# Reshaping a minibinder against Treponema CinA

The starting design is a three-helix minibinder of 67 residues, modelled against the competence/damage-inducible domain protein CinA from Treponema. The target sequence may represent a single domain of that protein.

Target: MFQQIQCIFDELKRRRLFLVTAESLTGGLIAKHITDIPGASDIFWGGWVTYSAEAKHHLLNVPAEILEHFGVVSIETAAAMAKGALTVASASSGRQGYALAVTGLAGPSGGTPQLPVGTVCIACAGNEYISFTHSEKYLFSGTRDTIREQTYQAAMQMLWQQLKENLESLKASVFRDS

Starting binder: VPRFETKEEALRALREVAAKYRRRLADGSLSEKARRKARRKYEQAIFLIRYIEERNMTDEEVREFFR

This is the structural model for those sequences.
């Protein structure tokens, strides 16, 4: 059970970091959950719902060759979405932060044997002290609504894990002489 | 990662890191790469100092944090 959204907010606020989102299949559900929390404007920069390949390319600068080569539901596309969102939010604000991106097949139709309904790629990118991008592919079961909700939960879990790992890396790095 | 018994020990060590890289940044002979590294190290130290202070960590919390 994850009571993590408040912990995530507190960590982002203490570290003076923004959160930005790049959604597709979730239709704004991740942003909705974030903005349900009073004080979300302290850390939430905003986000996009880039539902089409064209929107991903034009709004988030996802390279056309990534979309052509790997498709809209791929770890490569999710990573490019997160990186694009992070770049825009950082340039706009002059701040550092984290981006969450999600793309996948919520169903009930549209799946293939190679890419079944419930396939979701989630990426987290950050630039707190060094730039990184992490992405993973998931296969969720259930209805359209439960797939979208599982996507939200997995995305927040990924963010929390990256915040913790970044902090551990920072502790290790700050005392390293060479 | 060093271990610290008290908040004061940890803050002192971090302030020494910050002071070291502040001095490096004042060095006019640094390459662009070395300057970026020194700025990053300085900012990391300052971040951790603030992280510890803003939480008002106890000595035990600091020991756990750097364990």
């Amino acid at each position: 059970m994850f009571q993590q959204i408040q912990c995530i907010f507190d960590e982002l606020k203490r570290r003076r970091l923004f959160l930005v989102t790049a959604e597709s299949l979730t239709g704004g559900l991740i942003a909705k959950h974030i903005t349900d929390i009073p004080g979300a404007s302290d850390i939430f920069w905003g986000g996009w719902v880039t539902y089409s390949a064209e929107a991903k390319h034009h709004l988030l600068n996802v390279p056309a060759e990534i979309l052509e080569h790997f498709g809209v539901v791929s770890i490569e596309t999710a990573a490019a979405m997160a990186k694009g969102a992070l770049t825009v939010a950082s340039a706009s604000s002059g701040r550092q932060g984290y981006a969450l991106a999600v793309t996948g097949l919520a169903g009930p139709s549209g799946g293939t044997p190679q890419l079944p309904v419930g396939t979701v790629c989630i990426a987290c990118a950050g630039n707190e002290y060094i730039s990184f991008t992490h992405s993973e592919k998931y296969l969720f079961s259930g209805t359209r609504d439960t797939i979208r909700e599982q996507t939200y939960q997995a995305a927040m879990q990924m963010l929390w894990q990256q915040l913790k790992e970044n902090l551990e890396s920072l502790k290790a790095s700050v005392f390293r002489d060479s | 990662v060093p271990r610290f018994e008290t908040k004061e020990e940890a803050l002192r060590a971090l302030r020494e890191v910050a002071a070291k890289y502040r001095r490096r940044l004042a060095d006019g002979s640094l390459s662009e790469k070395a300057r970026r590294k020194a700025r990053r190290k300085y900012e990391q130290a300052i971040f951790l100092i603030r992280y510890i202070e803003e939480r008002n960590m106890t000595d035990e919390e600091v020991r756990e944090f750097f364990r």

The binder gathers around the target's C-terminal end. Its N-terminal loop, first helix and third helix surround the target's Phe175. Its second helix runs past the target's Leu170 and Val174 toward a charged patch formed by Glu11, Arg14, Arg15 and Arg16.

Every structure here, and every gain, loss or lack of change, is a computational estimate and not a measurement. Each candidate is built on and compared with the template, the best design so far, and only an improvement replaces it.

## The charged patch and the Phe175 pocket

The first candidate combines Phe4Arg with Arg50Tyr and is a far poorer predicted binder. In the binder's N-terminal loop, Arg4 still lies against the target's Phe175, but neighbouring Val1 and Pro2 lose their contacts. On the second helix, Tyr50 packs against the target's Arg16 without the original charge clash. Replacing an aromatic ring with a charge may unsettle the loop, though either substitution could be responsible.

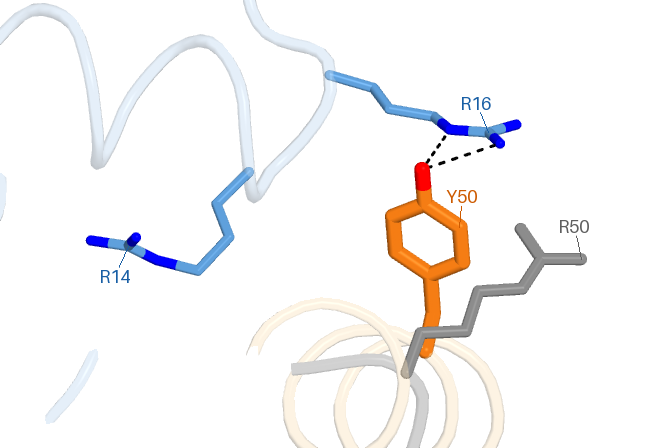
Arg50Tyr beside the target's Arg14 and Arg16, with the old side chain in gray, the new one in orange and target residues in blue. The close-ups each come from a single predicted structure, whose polar contacts are dashed; the text goes by what most predictions agree on, which may be fewer bonds.

Ala13Val, on the first helix, is predicted to be tolerated, with little change. Alanine rests against the target's Phe175, whereas valine only grazes it. The binder's Val1 picks up that ring while its Leu14 loses the target's Val174, so the packing seems merely redistributed.

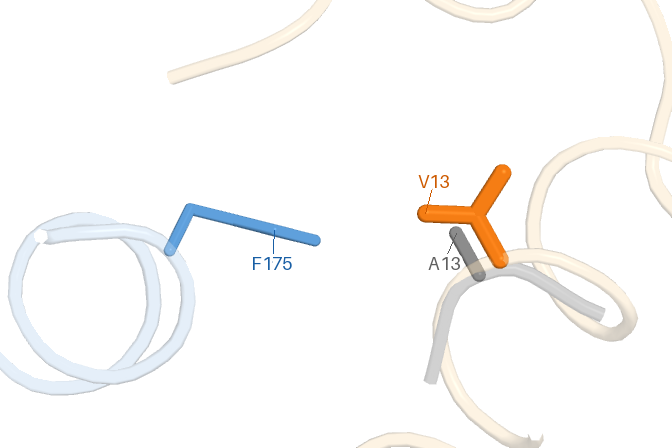
Ala13Val next to the target's Phe175.

With Tyr21Phe and Arg50Glu, the predicted effect is negative. The binder's position 21 hardly reaches the target's tail with either ring. Glu50 might be expected to suit an arginine-rich patch, yet it leaves the target's Arg16 and only brushes Arg14. The binder's Lys20 also loses its salt bridge to the target's Asp177.

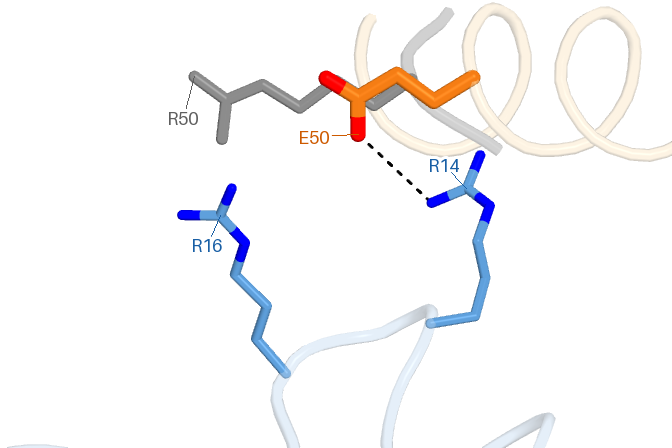
Arg50Glu with the target's Arg14 and Arg16.

Arg50Glu paired with Tyr51Gln also underperforms in silico. This time Glu50 forms a salt bridge with the target's Arg16. However, Gln51 gives up the tyrosine's hydrogen bond to the target's Glu11 and its packing against Glu11, Arg15 and Leu167. One new charge pair apparently cannot replace a well-seated ring.

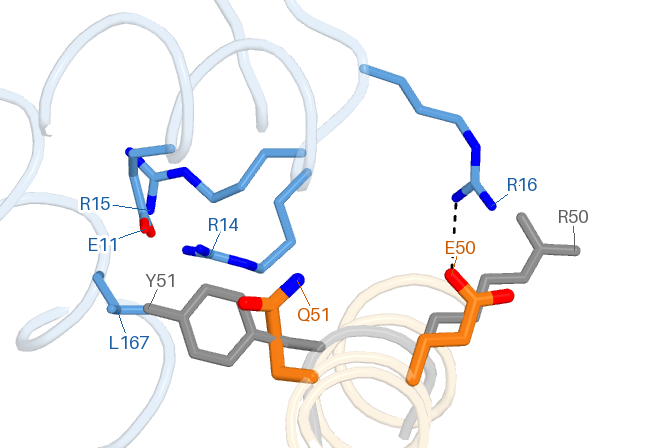
Tyr51Gln and Arg50Glu among the target's Glu11, Arg14, Arg15, Arg16 and Leu167.

On introducing Arg55Lys, the modelled interaction gets stronger. At this end of the second helix, arginine forms a salt bridge with the target's Glu11 but crowds the like-charged Arg14. Lysine drops both interactions and keeps packing against Arg14, which the binder's Tyr51 and Arg50 now also engage. The slimmer side chain may let its neighbours settle. This candidate becomes the template.

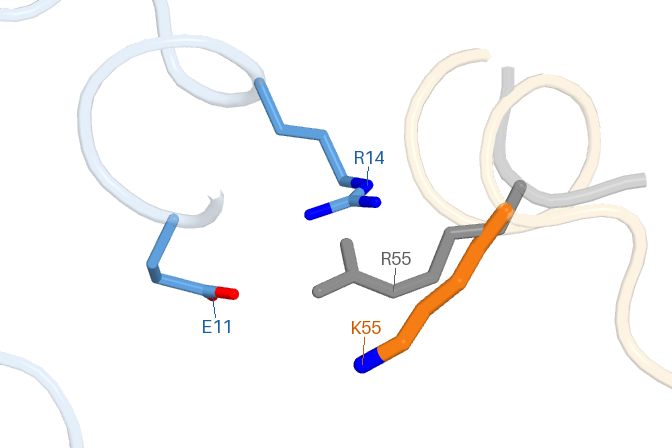
Arg55Lys near the target's Glu11 and Arg14.

## Along the second helix

Arg40Asp has an essentially neutral predicted effect and is not kept. Neither side chain makes steady contact with the target, which probably explains why reversing the charge matters so little.

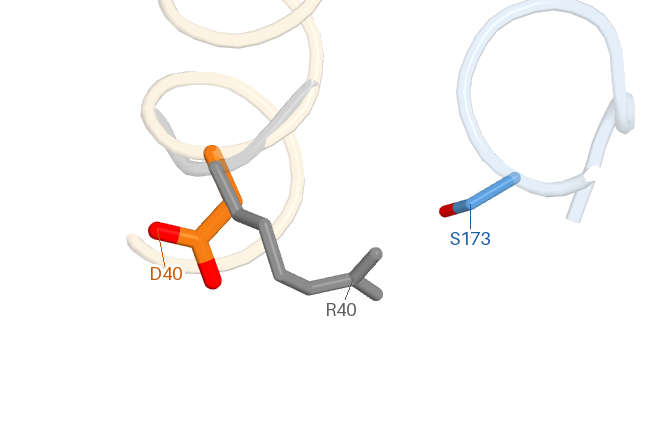
Arg40Asp and the target's Ser173.

Glu54Tyr together with Phe66Ile is predicted to be severely damaging. Tyr54 trades a salt bridge with the target's Arg16 for packing against Arg14. On the third helix, Ile66 loses the target's Lys171 and scarcely reaches Phe175, while the binder's Val1 and Pro2 also lose their contacts. Both ends of the interface change, so the cost cannot be assigned to one substitution.

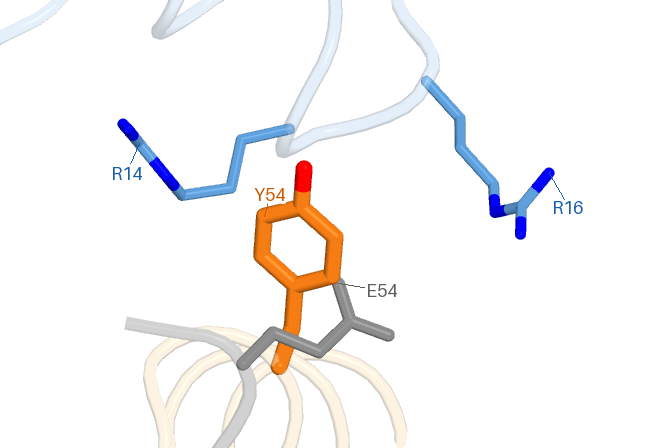
Glu54Tyr with the target's Arg14 and Arg16.

Phe47His with Leu48Ile performs about as well as the template in silico, and the template stays. His47 leaves the target's Leu170 but gains packing on Tyr129 and a hydrogen bond to Glu128. Ile48 holds the target's Leu170 and Val174 while losing Lys171. The gains and losses seem to cancel.

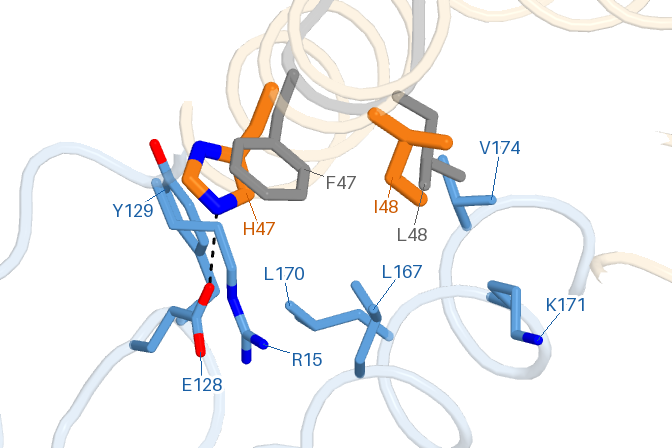
Phe47His and Leu48Ile beside the target's Arg15, Glu128, Tyr129, Leu170, Lys171 and Val174.

The candidate carrying Lys37Tyr and Phe47Met is a better predicted binder. Tyr37 gives up lysine's contacts with the target's Ser178 and only skims Asp177, while Met47 preserves the packing against Arg15 and Leu170. The gains appear nearby: the binder's Arg40 and Glu43 engage the target's Tyr129, and its Lys41 packs against Val174. Flexible methionine may help the helix settle, although the two substitutions are not tested separately. Both enter the template.

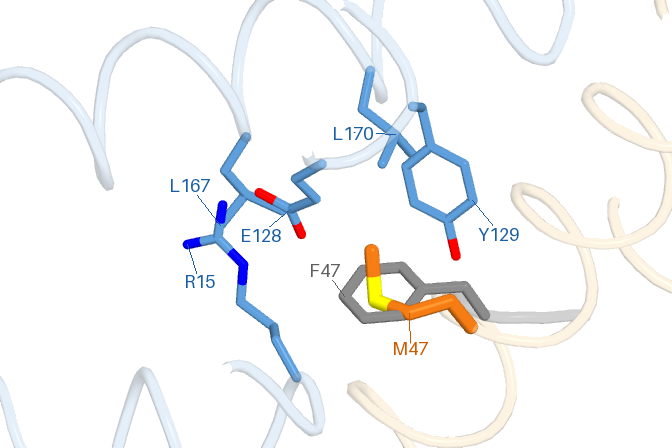
Phe47Met among the target's Arg15, Glu128, Tyr129, Leu167 and Leu170.

## Around the target's last helix

For Lys20Arg plus Phe65Gln, the predicted effect is strongly negative. Arg20 gains a hydrogen bond to the backbone of the target's Asp177. On the third helix, Gln65 keeps a backbone hydrogen bond to the target's Lys171 and adds another, but the ring's packing against Leu167 and Lys171 disappears. Polar contacts seem a poor exchange for that nonpolar cover.

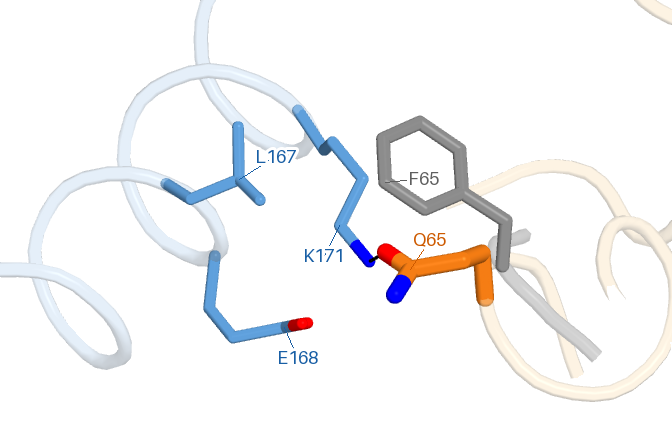
Phe65Gln with the target's Leu167, Glu168 and Lys171.

Leu14Ala with Arg50Ser underperforms by a wide margin in silico. The binder's Leu14 packs against the target's Val174 and Phe175, but alanine loses the first and hardly touches the second. Ser50 no longer reaches the target's Arg16, and the binder's Arg40 and Glu43 let go of Tyr129. Shortening both side chains probably leaves gaps.

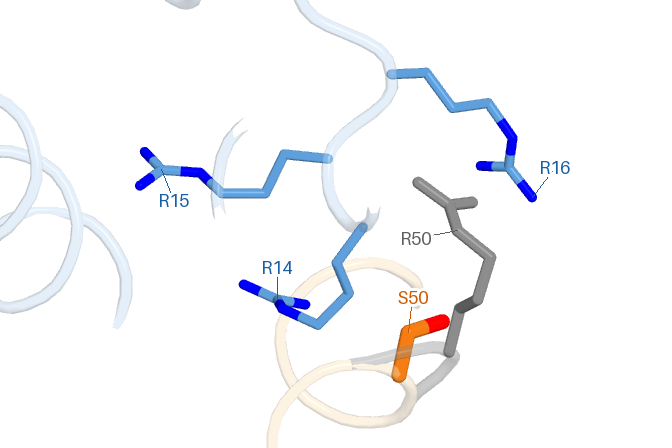
Arg50Ser near the target's Arg14, Arg15 and Arg16.

When Ala13Leu and Leu14Met are combined, the modelled interaction gets weaker. Both new side chains touch the target's Phe175, but Met14 misses Val174, and the binder's Val17 loses Phe175. This part of the pocket appears to need a particular shape as well as hydrophobicity.

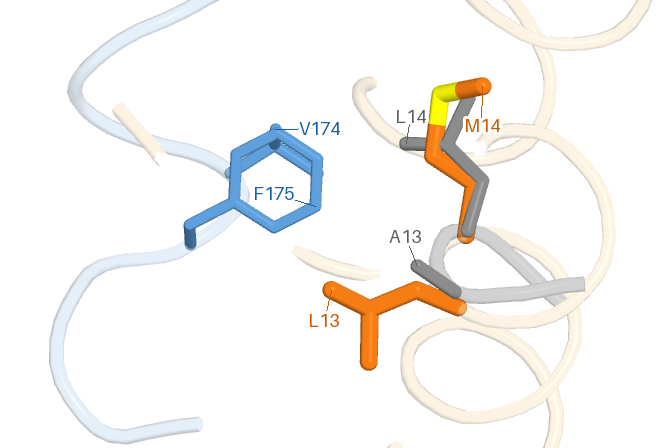
Leu14Met and Ala13Leu against the target's Val174 and Phe175.

Leu14Arg with Lys20Met gives a much poorer predicted binder. No reliable binding arrangement emerges, so new contacts cannot be read. The binder's Lys20 has only a marginal contact to lose, which makes placing a charge against the target's nonpolar Val174 and Phe175 the likelier cause.

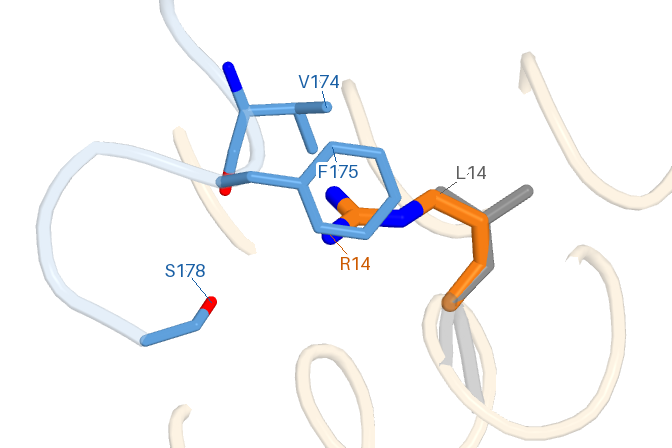
Leu14Arg, laid onto the template's pose, with the target's Val174, Phe175 and Ser178.

Phe65Asp alone is predicted to be highly damaging. Aspartate makes a salt bridge with the target's Lys171, but loses Leu167 and sits close to the like-charged Glu168. This single substitution isolates the position, and suggests that the ring's nonpolar packing is worth more than a charge pair.

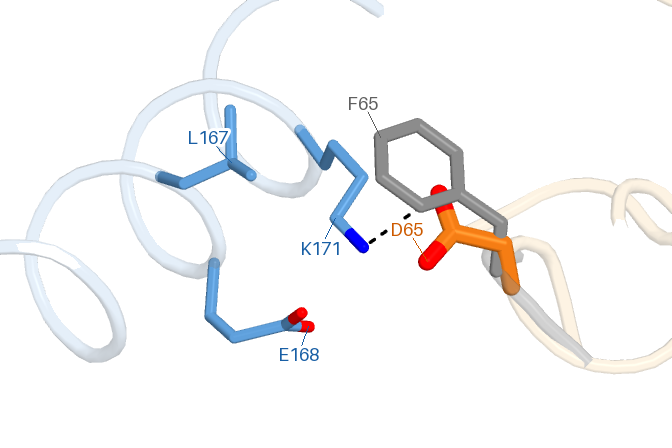
Phe65Asp among the target's Leu167, Glu168 and Lys171.

## The Tyr129 loop and the neighbouring nonpolar surface

Lys20Tyr and Arg40Tyr together have a negative predicted effect. Tyr20 packs against the target's Ser178, and Tyr40 takes over arginine's contact with Tyr129. Meanwhile the binder's Glu43 and Gln44 lose Tyr129, and its Phe66 loses the target's Lys171. The added rings may draw the binder toward the tail at the expense of central contacts.

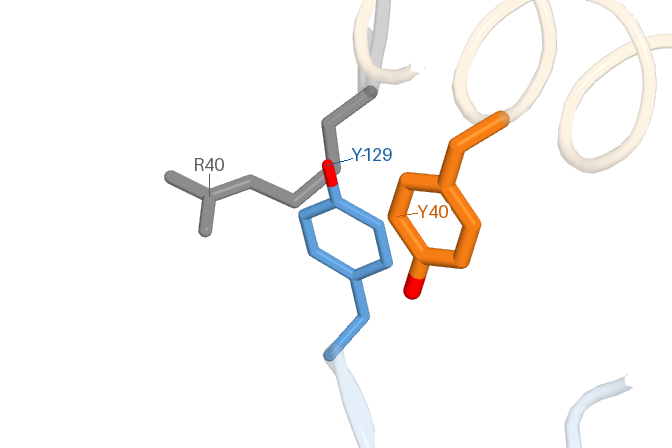
Arg40Tyr beside the target's Tyr129.

The pairing of Arg40Asp and Gln44Met outperforms the template in silico. Asp40 still packs against the target's Tyr129, and the binder's Glu43 now hydrogen bonds to that residue through its side chain. Met44 touches the target's Tyr129, Leu170 and Val174, as glutamine does, but is better suited to such nonpolar surroundings. That may outweigh the Leu170 contacts lost by the binder's Met47 and Leu48. Arg40Asp alone is neutral on an earlier template, which points toward methionine without proving it. Both substitutions are carried forward.

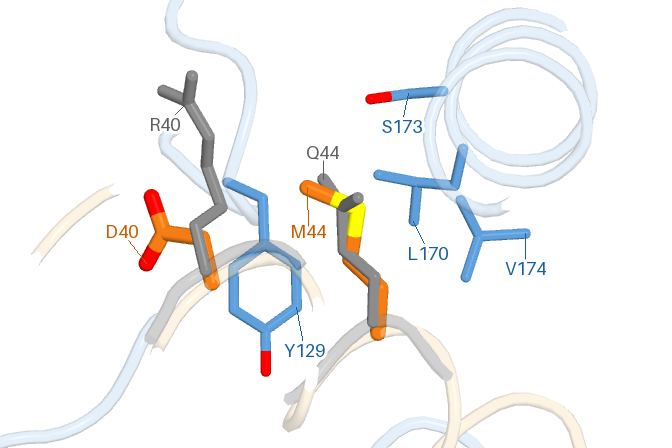
Gln44Met and Arg40Asp with the target's Tyr129, Leu170, Ser173 and Val174.

Asp40Glu with Phe65Asn is a poorer predicted binder. Glu40 stays against the target's Tyr129, although the binder's Glu43 loses its hydrogen bond there. Asn65 hydrogen bonds to the target's Lys171 but abandons Leu167, as every polar replacement at this position does.

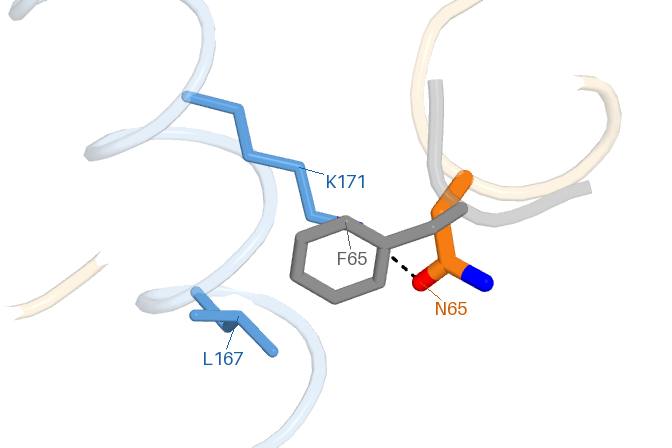
Phe65Asn near the target's Leu167 and Lys171.

With Leu14Phe, the modelled interaction weakens. The ring keeps leucine's contacts with the target's Val174 and Phe175, but the binder's Phe66 loses Phe175. The larger side chain may crowd its neighbour out of the shared pocket.

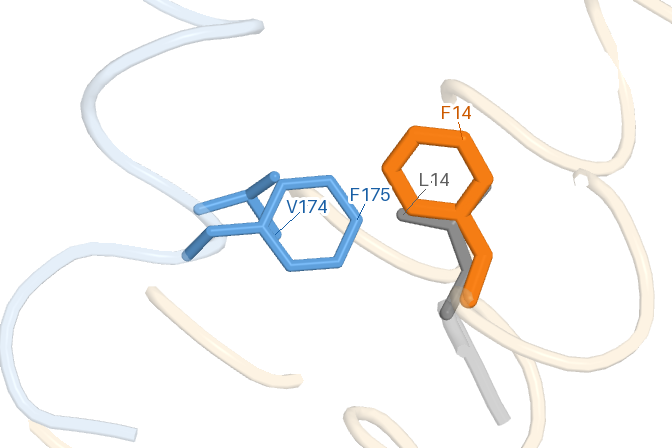
Leu14Phe against the target's Val174 and Phe175.

## The resulting interface

The best design carries Lys37Tyr, Arg40Asp, Gln44Met, Phe47Met and Arg55Lys, all on the second helix. It is a far better predicted binder than the starting design, and its interface is modelled with confidence.

Final binder: VPRFETKEEALRALREVAAKYRRRLADGSLSEKARRYARDKYEMAIMLIRYIEEKNMTDEEVREFFR

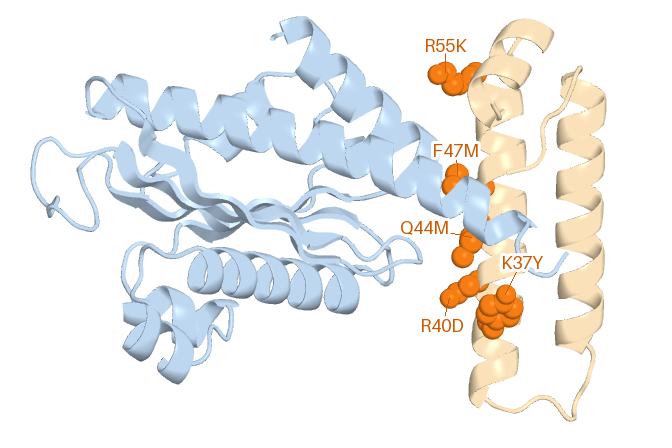
The final complex, with the target in pale blue, the binder in pale orange and the side chains that differ from the start as orange spheres.

The predictions favor a close-fitting nonpolar pocket around the target's Val174 and Phe175, with leucine at binder position 14 and phenylalanine at 4 and 66. Every candidate that changes Leu14 fares worse, whether the replacement is smaller, larger, more flexible or charged. Binder position 65 is best left as phenylalanine over the target's Leu167 and Lys171, since polar replacements lose out despite new hydrogen bonds or a salt bridge.

On the second helix, the models favor methionine at 44, facing the target's Tyr129, Leu170 and Val174, while position 47 accommodates varied side chains. At the charged patch they favor the binder's Tyr51, which both packs and hydrogen bonds, and lysine over arginine at 55. The binder's Arg50 and Glu54 are worth keeping provisionally, as they are only ever changed alongside another residue. Charge matching alone is a poor guide here: in the final model, the binder's Arg50 and Lys55 both sit near target arginines. Above all, the predictions argue against giving up well-fitted packing to gain an isolated polar contact.